Designing an antibody Fv against a DUF6668 family protein

The binder covers a surface of helices, with some adjoining loop and strand, on a DUF6668 family protein from Actinomycetes. All structures and binding effects described here are computed, and confirming them would take experiments.

Target: MPQPSYGLPVAAASMAPHGGWLWLGCHGGAGVSSLAHAVPGGLDAERLWPAPGAFRHPVVLVCRSHAAGLTAAQTAARQWASGAVPGADLLGLVVVADAPGALPRPLKDLLQLIRGGFPRTWLAPWVDAWRLGEPPAAHLPRQLQPLRRELAHLTGRQHG

Starting Fv: VH: EVQLVESGGGLVQPGGSLRLSCAASGFTISSYVIHWVRQAPGKGLEWVAKIVEFLEITYYADSVKGRFTISADTSKNTAYLQMNSLRAEDTAVYYCSRELSLDSEQISDYWGQGTLVTVSS VL: DIQMTQSPSSLSASVGDRVTITCRASQDIYIYVAWYQQKPGKAPKLLIYSSDRLQSGVPSRFSGSRSGTDFTLTISSLQPEDFATYYCQQVYEGLEWTFGQGTKVEIK

Here is the predicted structure of the unmutated complex.
Amino acid sequence: MPQPSYGLPVAAASMAPHGGWLWLGCHGGAGVSSLAHAVPGGLDAERLWPAPGAFRHPVVLVCRSHAAGLTAAQTAARQWASGAVPGADLLGLVVVADAPGALPRPLKDLLQLIRGGFPRTWLAPWVDAWRLGEPPAAHLPRQLQPLRRELAHLTGRQHG
Amino acid sequence: EVQLVESGGGLVQPGGSLRLSCAASGFTISSYVIHWVRQAPGKGLEWVAKIVEFLEITYYADSVKGRFTISADTSKNTAYLQMNSLRAEDTAVYYCSRELSLDSEQISDYWGQGTLVTVSS
Amino acid sequence: DIQMTQSPSSLSASVGDRVTITCRASQDIYIYVAWYQQKPGKAPKLLIYSSDRLQSGVPSRFSGSRSGTDFTLTISSLQPEDFATYYCQQVYEGLEWTFGQGTKVEIK
């Protein structure tokens, strides 16, 4: 399996479908572990694109809301759009808040530009408990319920 | 005020070529996603292509892949649609539009007035 | 391939009438439908997104709804400026778009 010359690497071996999606971090510390715990239905694929095989796997990319995170997401978008990672069926990008409060204007502008390279983009809010490594509450934060509902719907759709 | 102005349409024979222009004002095209959408006479809207210039990413409808190329010239603040190997079914008014992001959707509310392309013998 | 089948292709109505336009998707596309209005010689104008969300500046007489793969645009009391052609659009494949064939609303 040839590896891409840039961006995220590709896994060495193909995998069987699992009925959901793969969470891919665009960079280290993107928040995949917290999302995987809070939003069931996806597997943590770390930072590896799925290998090509009989099935195209639904993928959700994840990045933080800082400049380096958004830039890593941009690189992953180019990689997928170029056809270099044919094992993936990209569902969209989750941008995990890096800080409390509204996104600063330069980062809002950058996000608007990179959204054009993704089918969908979601903003996940700042959650203090995740920063402290605490287990999630017994129920999903309200701000993430639309994400969970949409991803469940889309992955049922992707196999139809 | 955001404006998009299409030009370059005209009459052309099957197998011919045309280049359409979409001149933008009120915003910088390299900061936005630009689309081409066409409308055959008496028919509905059909999406053709988009360019995300900042990312150097382009997407095309299957009906035009290999024949049409979308591009941009940021120094002229203008997007282009190069149309080659034209067919009668390409006859349409061609609109350019700027993408508007609402919630998790990418839809368009800024459109030009369109330019007519007629492909006939 | 996602197909959007819009009905009726045209209708005649009087000022004050309630008008209903339907769009059916060929597969499940969740809420990812937009509605546009196009007047002769003009570009389309966005009315509704996410199947039932009203765009800013659009009169409240316009509304949208979804039932499975059936999507409906409703004008509760038709006004003279509403005589136009209306299009639905799917954005489930958000990189590529598909429009319905349109519904022309004409004065009776």

Residues are numbered sequentially along each chain, not by an antibody scheme. Binder residues are marked VH or VL, and unmarked residues belong to the target. At the start, CDR-H2 lies against Q74 to A81 and L110 to G116, CDR-H3 meets R115, and the VL loops reach W80, F118 to R120, and the helix around E150. Each design is made from the running best and compared with it.

The first design makes the replacement VH L55F in CDR-H2, where leucine rests on Q74 and I114 and forms a backbone hydrogen bond to R78. Computed binding rises sharply, making this the running best. Phenylalanine keeps Q74 and I114 and also lies against A77, R78, G117 and F118. The broad ring probably fills this largely nonpolar hollow better than leucine does.

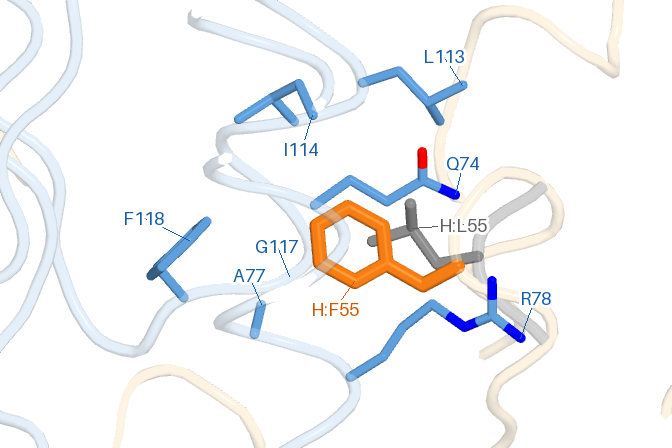
VH L55F beside Q74, R78, I114 and F118, with the old side chain gray, the new one orange and target residues blue. Only one of the repeated predictions is pictured each time, with dashes for its possible hydrogen bonds; the text goes by what most predictions agree on, which may be fewer bonds.

Next, VH S30N, F55H and S101L are combined with VL Y30W. VH S30 only grazes L113, VH F55 fills the hollow, VH S101 touches R115, and VL Y30 lies on E150 and H153. The modelled interaction gets much weaker, and no reliable pose emerges. A polar histidine may suit the hollow poorly, but the replacements cannot be judged separately.

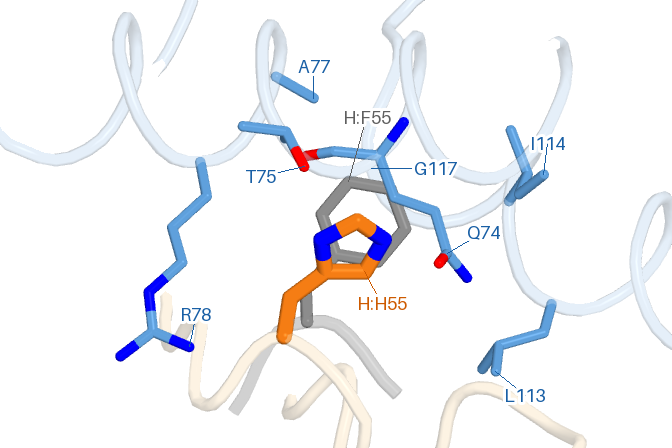
VH F55H with Q74, A77, R78 and I114.

VH S101V changes the CDR-H3 serine that rests against R115. Computed binding stays about level, so serine remains. Valine touches the same arginine, apparently offering little extra in this setting.

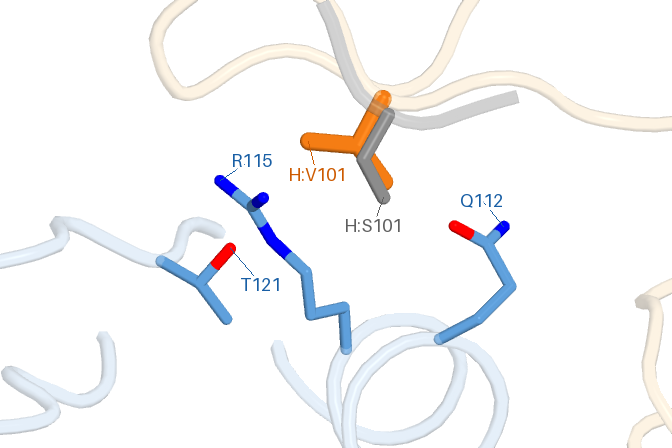
VH S101V with Q112, R115 and T121.

In CDR-L3, VL G94N replaces a glycine that just brushes P119. Computed binding falls steeply. The asparagine makes a backbone-to-backbone hydrogen bond with P119, while VH contacts with Q112, I114 and G116 are lost and others form. The loop's new hold may come at the expense of the fit elsewhere.

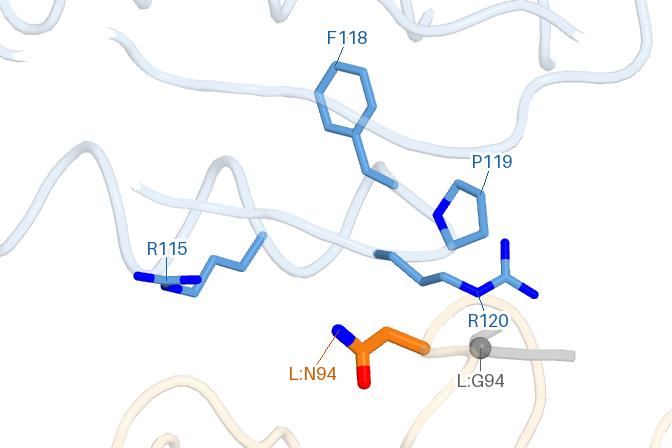
VL G94N with F118, P119 and R120.

Another design combines VH F54Y, F55S, I57W and Q106W. VH F54 touches Q74, L110, L113 and I114, VH F55 occupies the hollow, VH I57 rests on R78, and VH Q106 lies along R115 and hydrogen-bonds to its backbone. The modelled interaction is far weaker. The tyrosine finds no steady contact, and the serine hydrogen-bonds to R78. VH W57 takes over much of the hollow, while VH W106 keeps the backbone bond and reaches R120 and T121. Losing the packing of both phenylalanines is a plausible cost, though no replacement is isolated.

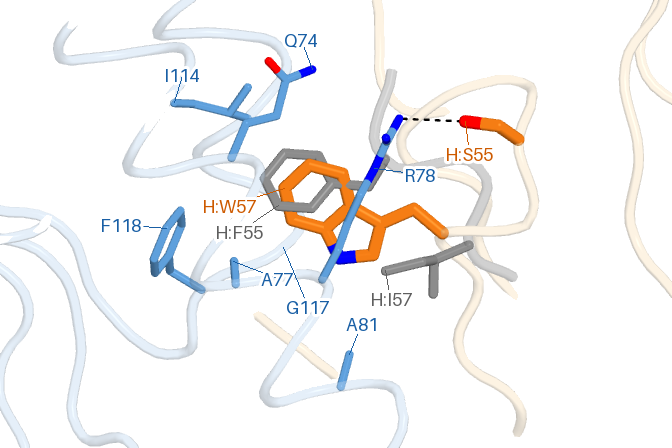
VH I57W and F55S with Q74, A77, R78 and I114.

VL Y30R puts arginine in place of the CDR-L1 tyrosine lying on E150 and H153. Computed binding goes down a long way. Arginine forms a salt bridge with E150 but gives up the ring's packing. An exposed charge pair, competing with water, probably cannot repay that loss.

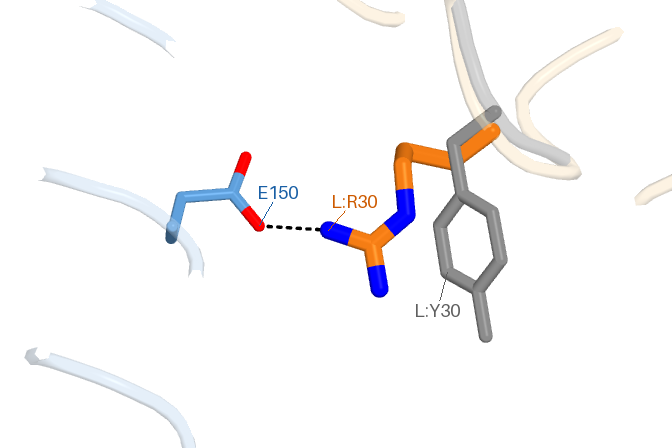
VL Y30R and E150, with the old binder laid onto the new pose.

VH S31N alters a CDR-H1 serine in glancing contact with D109 and L113. The modelled interaction is essentially unchanged, and the replacement is not kept. Asparagine also only skims the target, suggesting that this rim position contributes little.

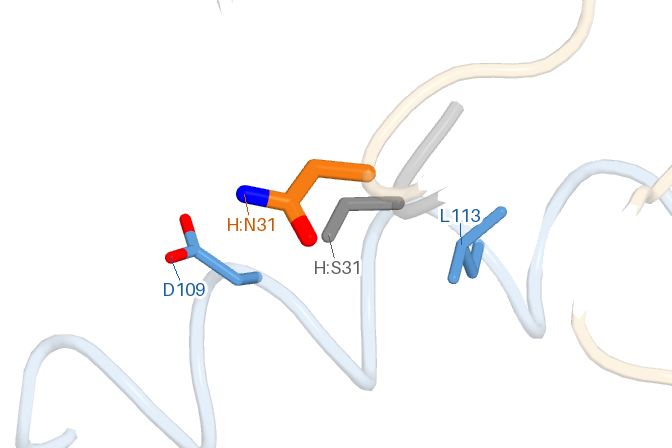
VH S31N with D109 and L113.

VH Y32N and E99L are then tried with VL Y30H and E93M. VH Y32 rests on Q112 and VL Y30 on E150 and H153, while VH E99 brushes Q112 and G116 and VL E93 brushes P119. Computed binding drops heavily. The model gives no dependable pose, so contacts cannot show which replacement is responsible.

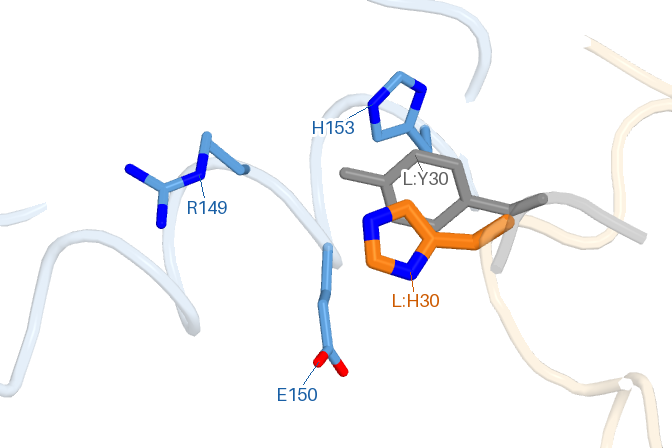
VL Y30H with R149, E150 and H153.

VH Q106S shortens the CDR-H3 glutamine that lies against R115 and hydrogen-bonds to its backbone. The modelled interaction weakens greatly. Serine has no lasting contact with the target, probably because it is too short to span the gap.

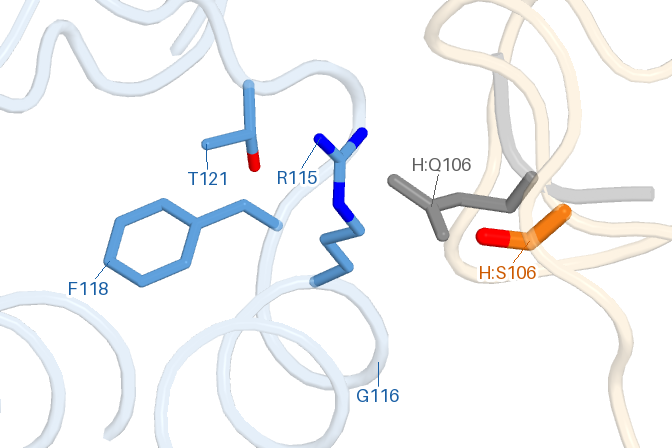
VH Q106S with R115, G116 and F118.

In CDR-H2, VH V52I adds a carbon to the valine sitting on G116. Computed binding goes up, and this becomes the running best. Isoleucine keeps G116 and reaches L113, while VH F55 gains L110 and VH F54 lets go of Q74. Glycine leaves room at the target's surface, which the larger nonpolar side chain likely fills more snugly.

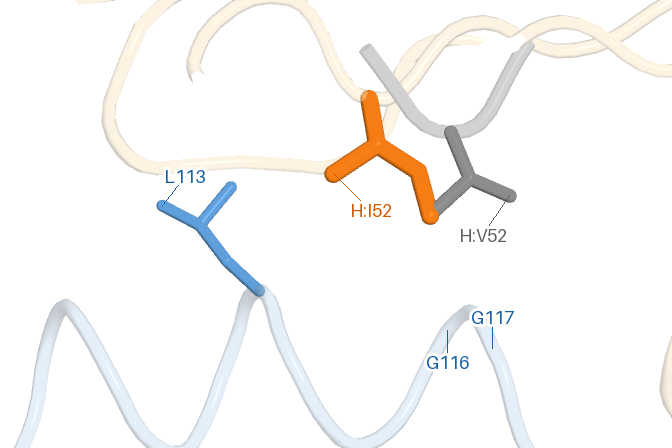
VH V52I with L113, G116 and G117.

VH Q106L replaces the glutamine, which in this running best rests on R115 without the hydrogen bond. The modelled interaction gets weaker. Leucine touches G116 instead. As with serine, leaving R115 seems to be the cost.

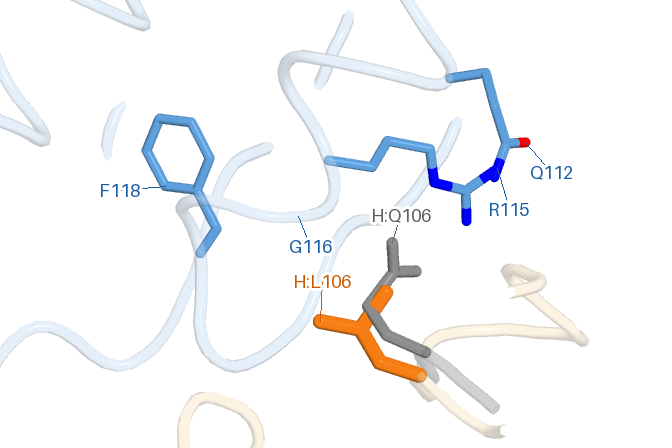
VH Q106L with R115, G116 and F118.

VH S101V returns on the new background, where the serine hydrogen-bonds to Q112 as well as touching R115. This time computed binding goes down sharply. Valine keeps R115 but has no hydroxyl for Q112, and VH Q106 loses its contact with R115. The missing hydrogen bond may explain why a previously harmless replacement now hurts.

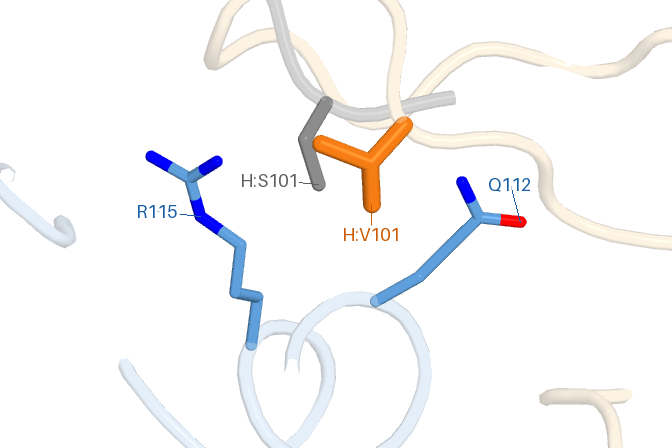
VH S101V with Q112 and R115.

VL Y32W enlarges a CDR-L1 tyrosine that lies against R120 and E150 and hydrogen-bonds to the glutamate. The result is a much weaker modelled interaction. Tryptophan keeps the packing and adds L154, but the bond to E150 disappears, as does a backbone bond between VH S104 and T121. The tyrosine hydroxyl is probably worth more here than extra ring surface.

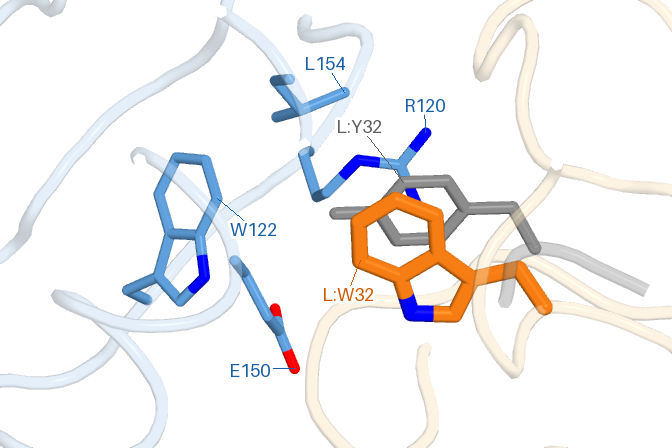
VL Y32W with R120, E150 and L154.

The next design joins VH S101V with VL Y30F, Y92F and G94N. Beforehand, VH S101 contacts Q112 and R115, VL Y30 lies on E150 and H153, VL Y92 touches L154 and bonds to R120 through its own backbone, and VL G94 grazes P119. The modelled interaction gets stronger, and all four replacements enter the running best. VL F30 adds R149, and VL F92 keeps its contacts while also packing against R120, E150 and H153. VL N94 hydrogen-bonds to the P119 backbone, and VH V101 now bonds to Q112 through its own backbone. Shedding the hydroxyls may let the rings settle closer to the helix, but no single replacement can be credited. Neither VH S101V nor VL G94N helps alone, so their effects probably depend on their surroundings.

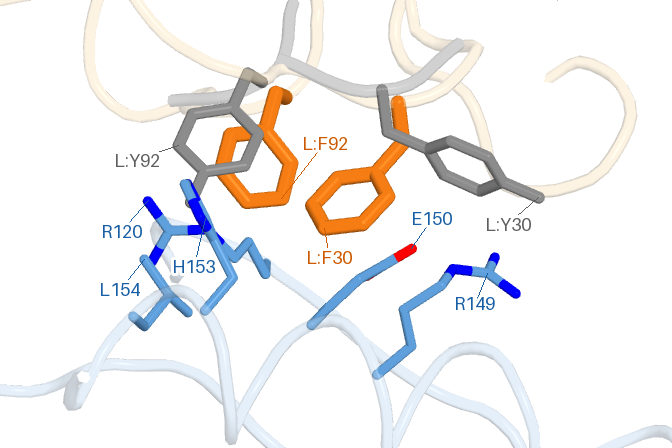
VL Y92F and Y30F with R120, E150, H153 and L154, the old binder laid onto the new pose.

VH I52K introduces lysine where isoleucine packs against L113 and G116. Computed binding plunges, and the complex has no trustworthy pose. A long, charged side chain is likely hard to bury in a spot that accommodates valine and isoleucine.

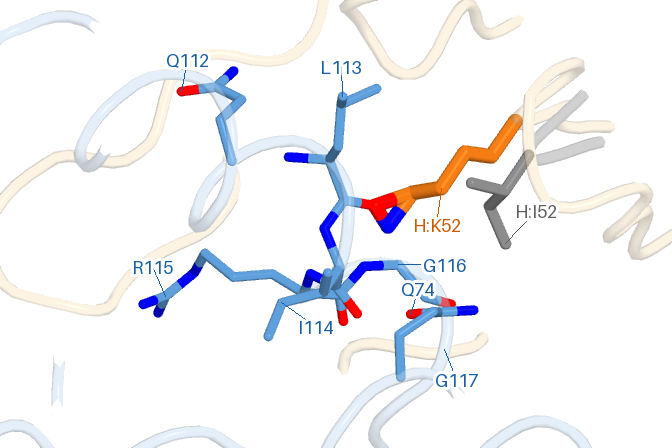
VH I52K with L113, R115 and G116.

VL F92Q replaces the CDR-L3 ring set among R120, E150, H153 and L154. The modelled interaction becomes far weaker, with no convincing pose to inspect. Flexible, polar glutamine presumably cannot supply the flat packing surface of tyrosine or phenylalanine.

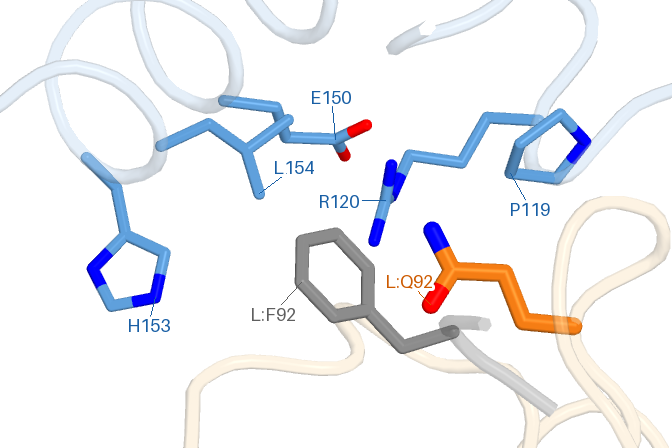
VL F92Q with R120, E150, H153 and L154.

VH L100I changes the branching of a CDR-H3 leucine that scarcely reaches Q112. Computed binding hardly moves, and leucine stays. Isoleucine is just as peripheral, which probably explains the indifference.

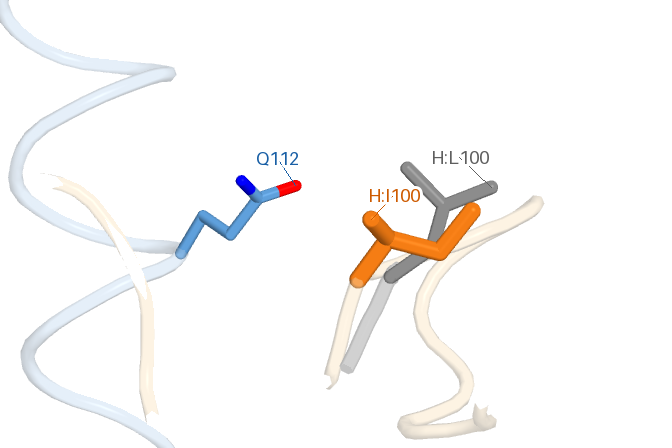
VH L100I with Q112.

The best design overall carries VH V52I, L55F and S101V with VL Y30F, Y92F and G94N. Its computed binding is far above that of the start, and its interface is predicted with confidence.

Final Fv: VH: EVQLVESGGGLVQPGGSLRLSCAASGFTISSYVIHWVRQAPGKGLEWVAKIIEFFEITYYADSVKGRFTISADTSKNTAYLQMNSLRAEDTAVYYCSRELVLDSEQISDYWGQGTLVTVSS VL: DIQMTQSPSSLSASVGDRVTITCRASQDIFIYVAWYQQKPGKAPKLLIYSSDRLQSGVPSRFSGSRSGTDFTLTISSLQPEDFATYYCQQVFENLEWTFGQGTKVEIK

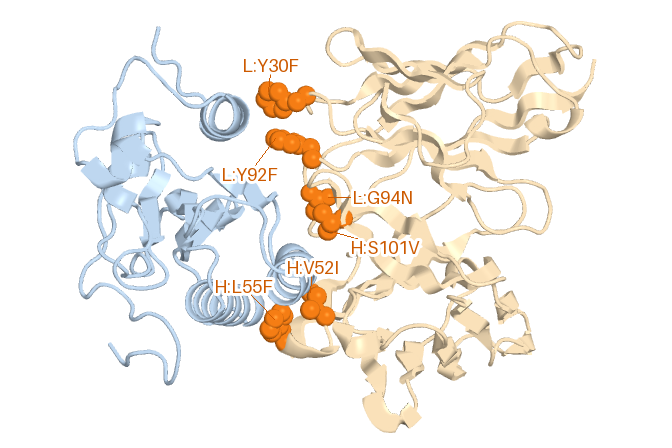
The final complex, target pale blue and binder pale orange, with side chains that differ from the start as orange spheres.

On this target, the predictions favor nonpolar CDR-H2 side chains against the surface formed by Q74, L110, L113, I114 and G116, above all phenylalanine at VH 55 and isoleucine at VH 52. They favor glutamine at VH 106 to hold R115, supported by the bond from VH K50 to the G116 backbone. On the VL side, they favor aromatic rings at 30 and 92 against the helix bearing E150 and H153, and tyrosine at 32 to hydrogen-bond with E150. VL L95 stays on W80, F118 and P119, though it is never varied.

The predictions argue against charge at VH 52, serine or leucine at VH 106, tryptophan at VL 32, and trading the rings at VL 30 and 92 for arginine and glutamine respectively. Valine at VH 101 and asparagine at VL 94 are supported only in combination with the two VL phenylalanines, and conservative replacements at VH 31 and 100 offer no predicted gain.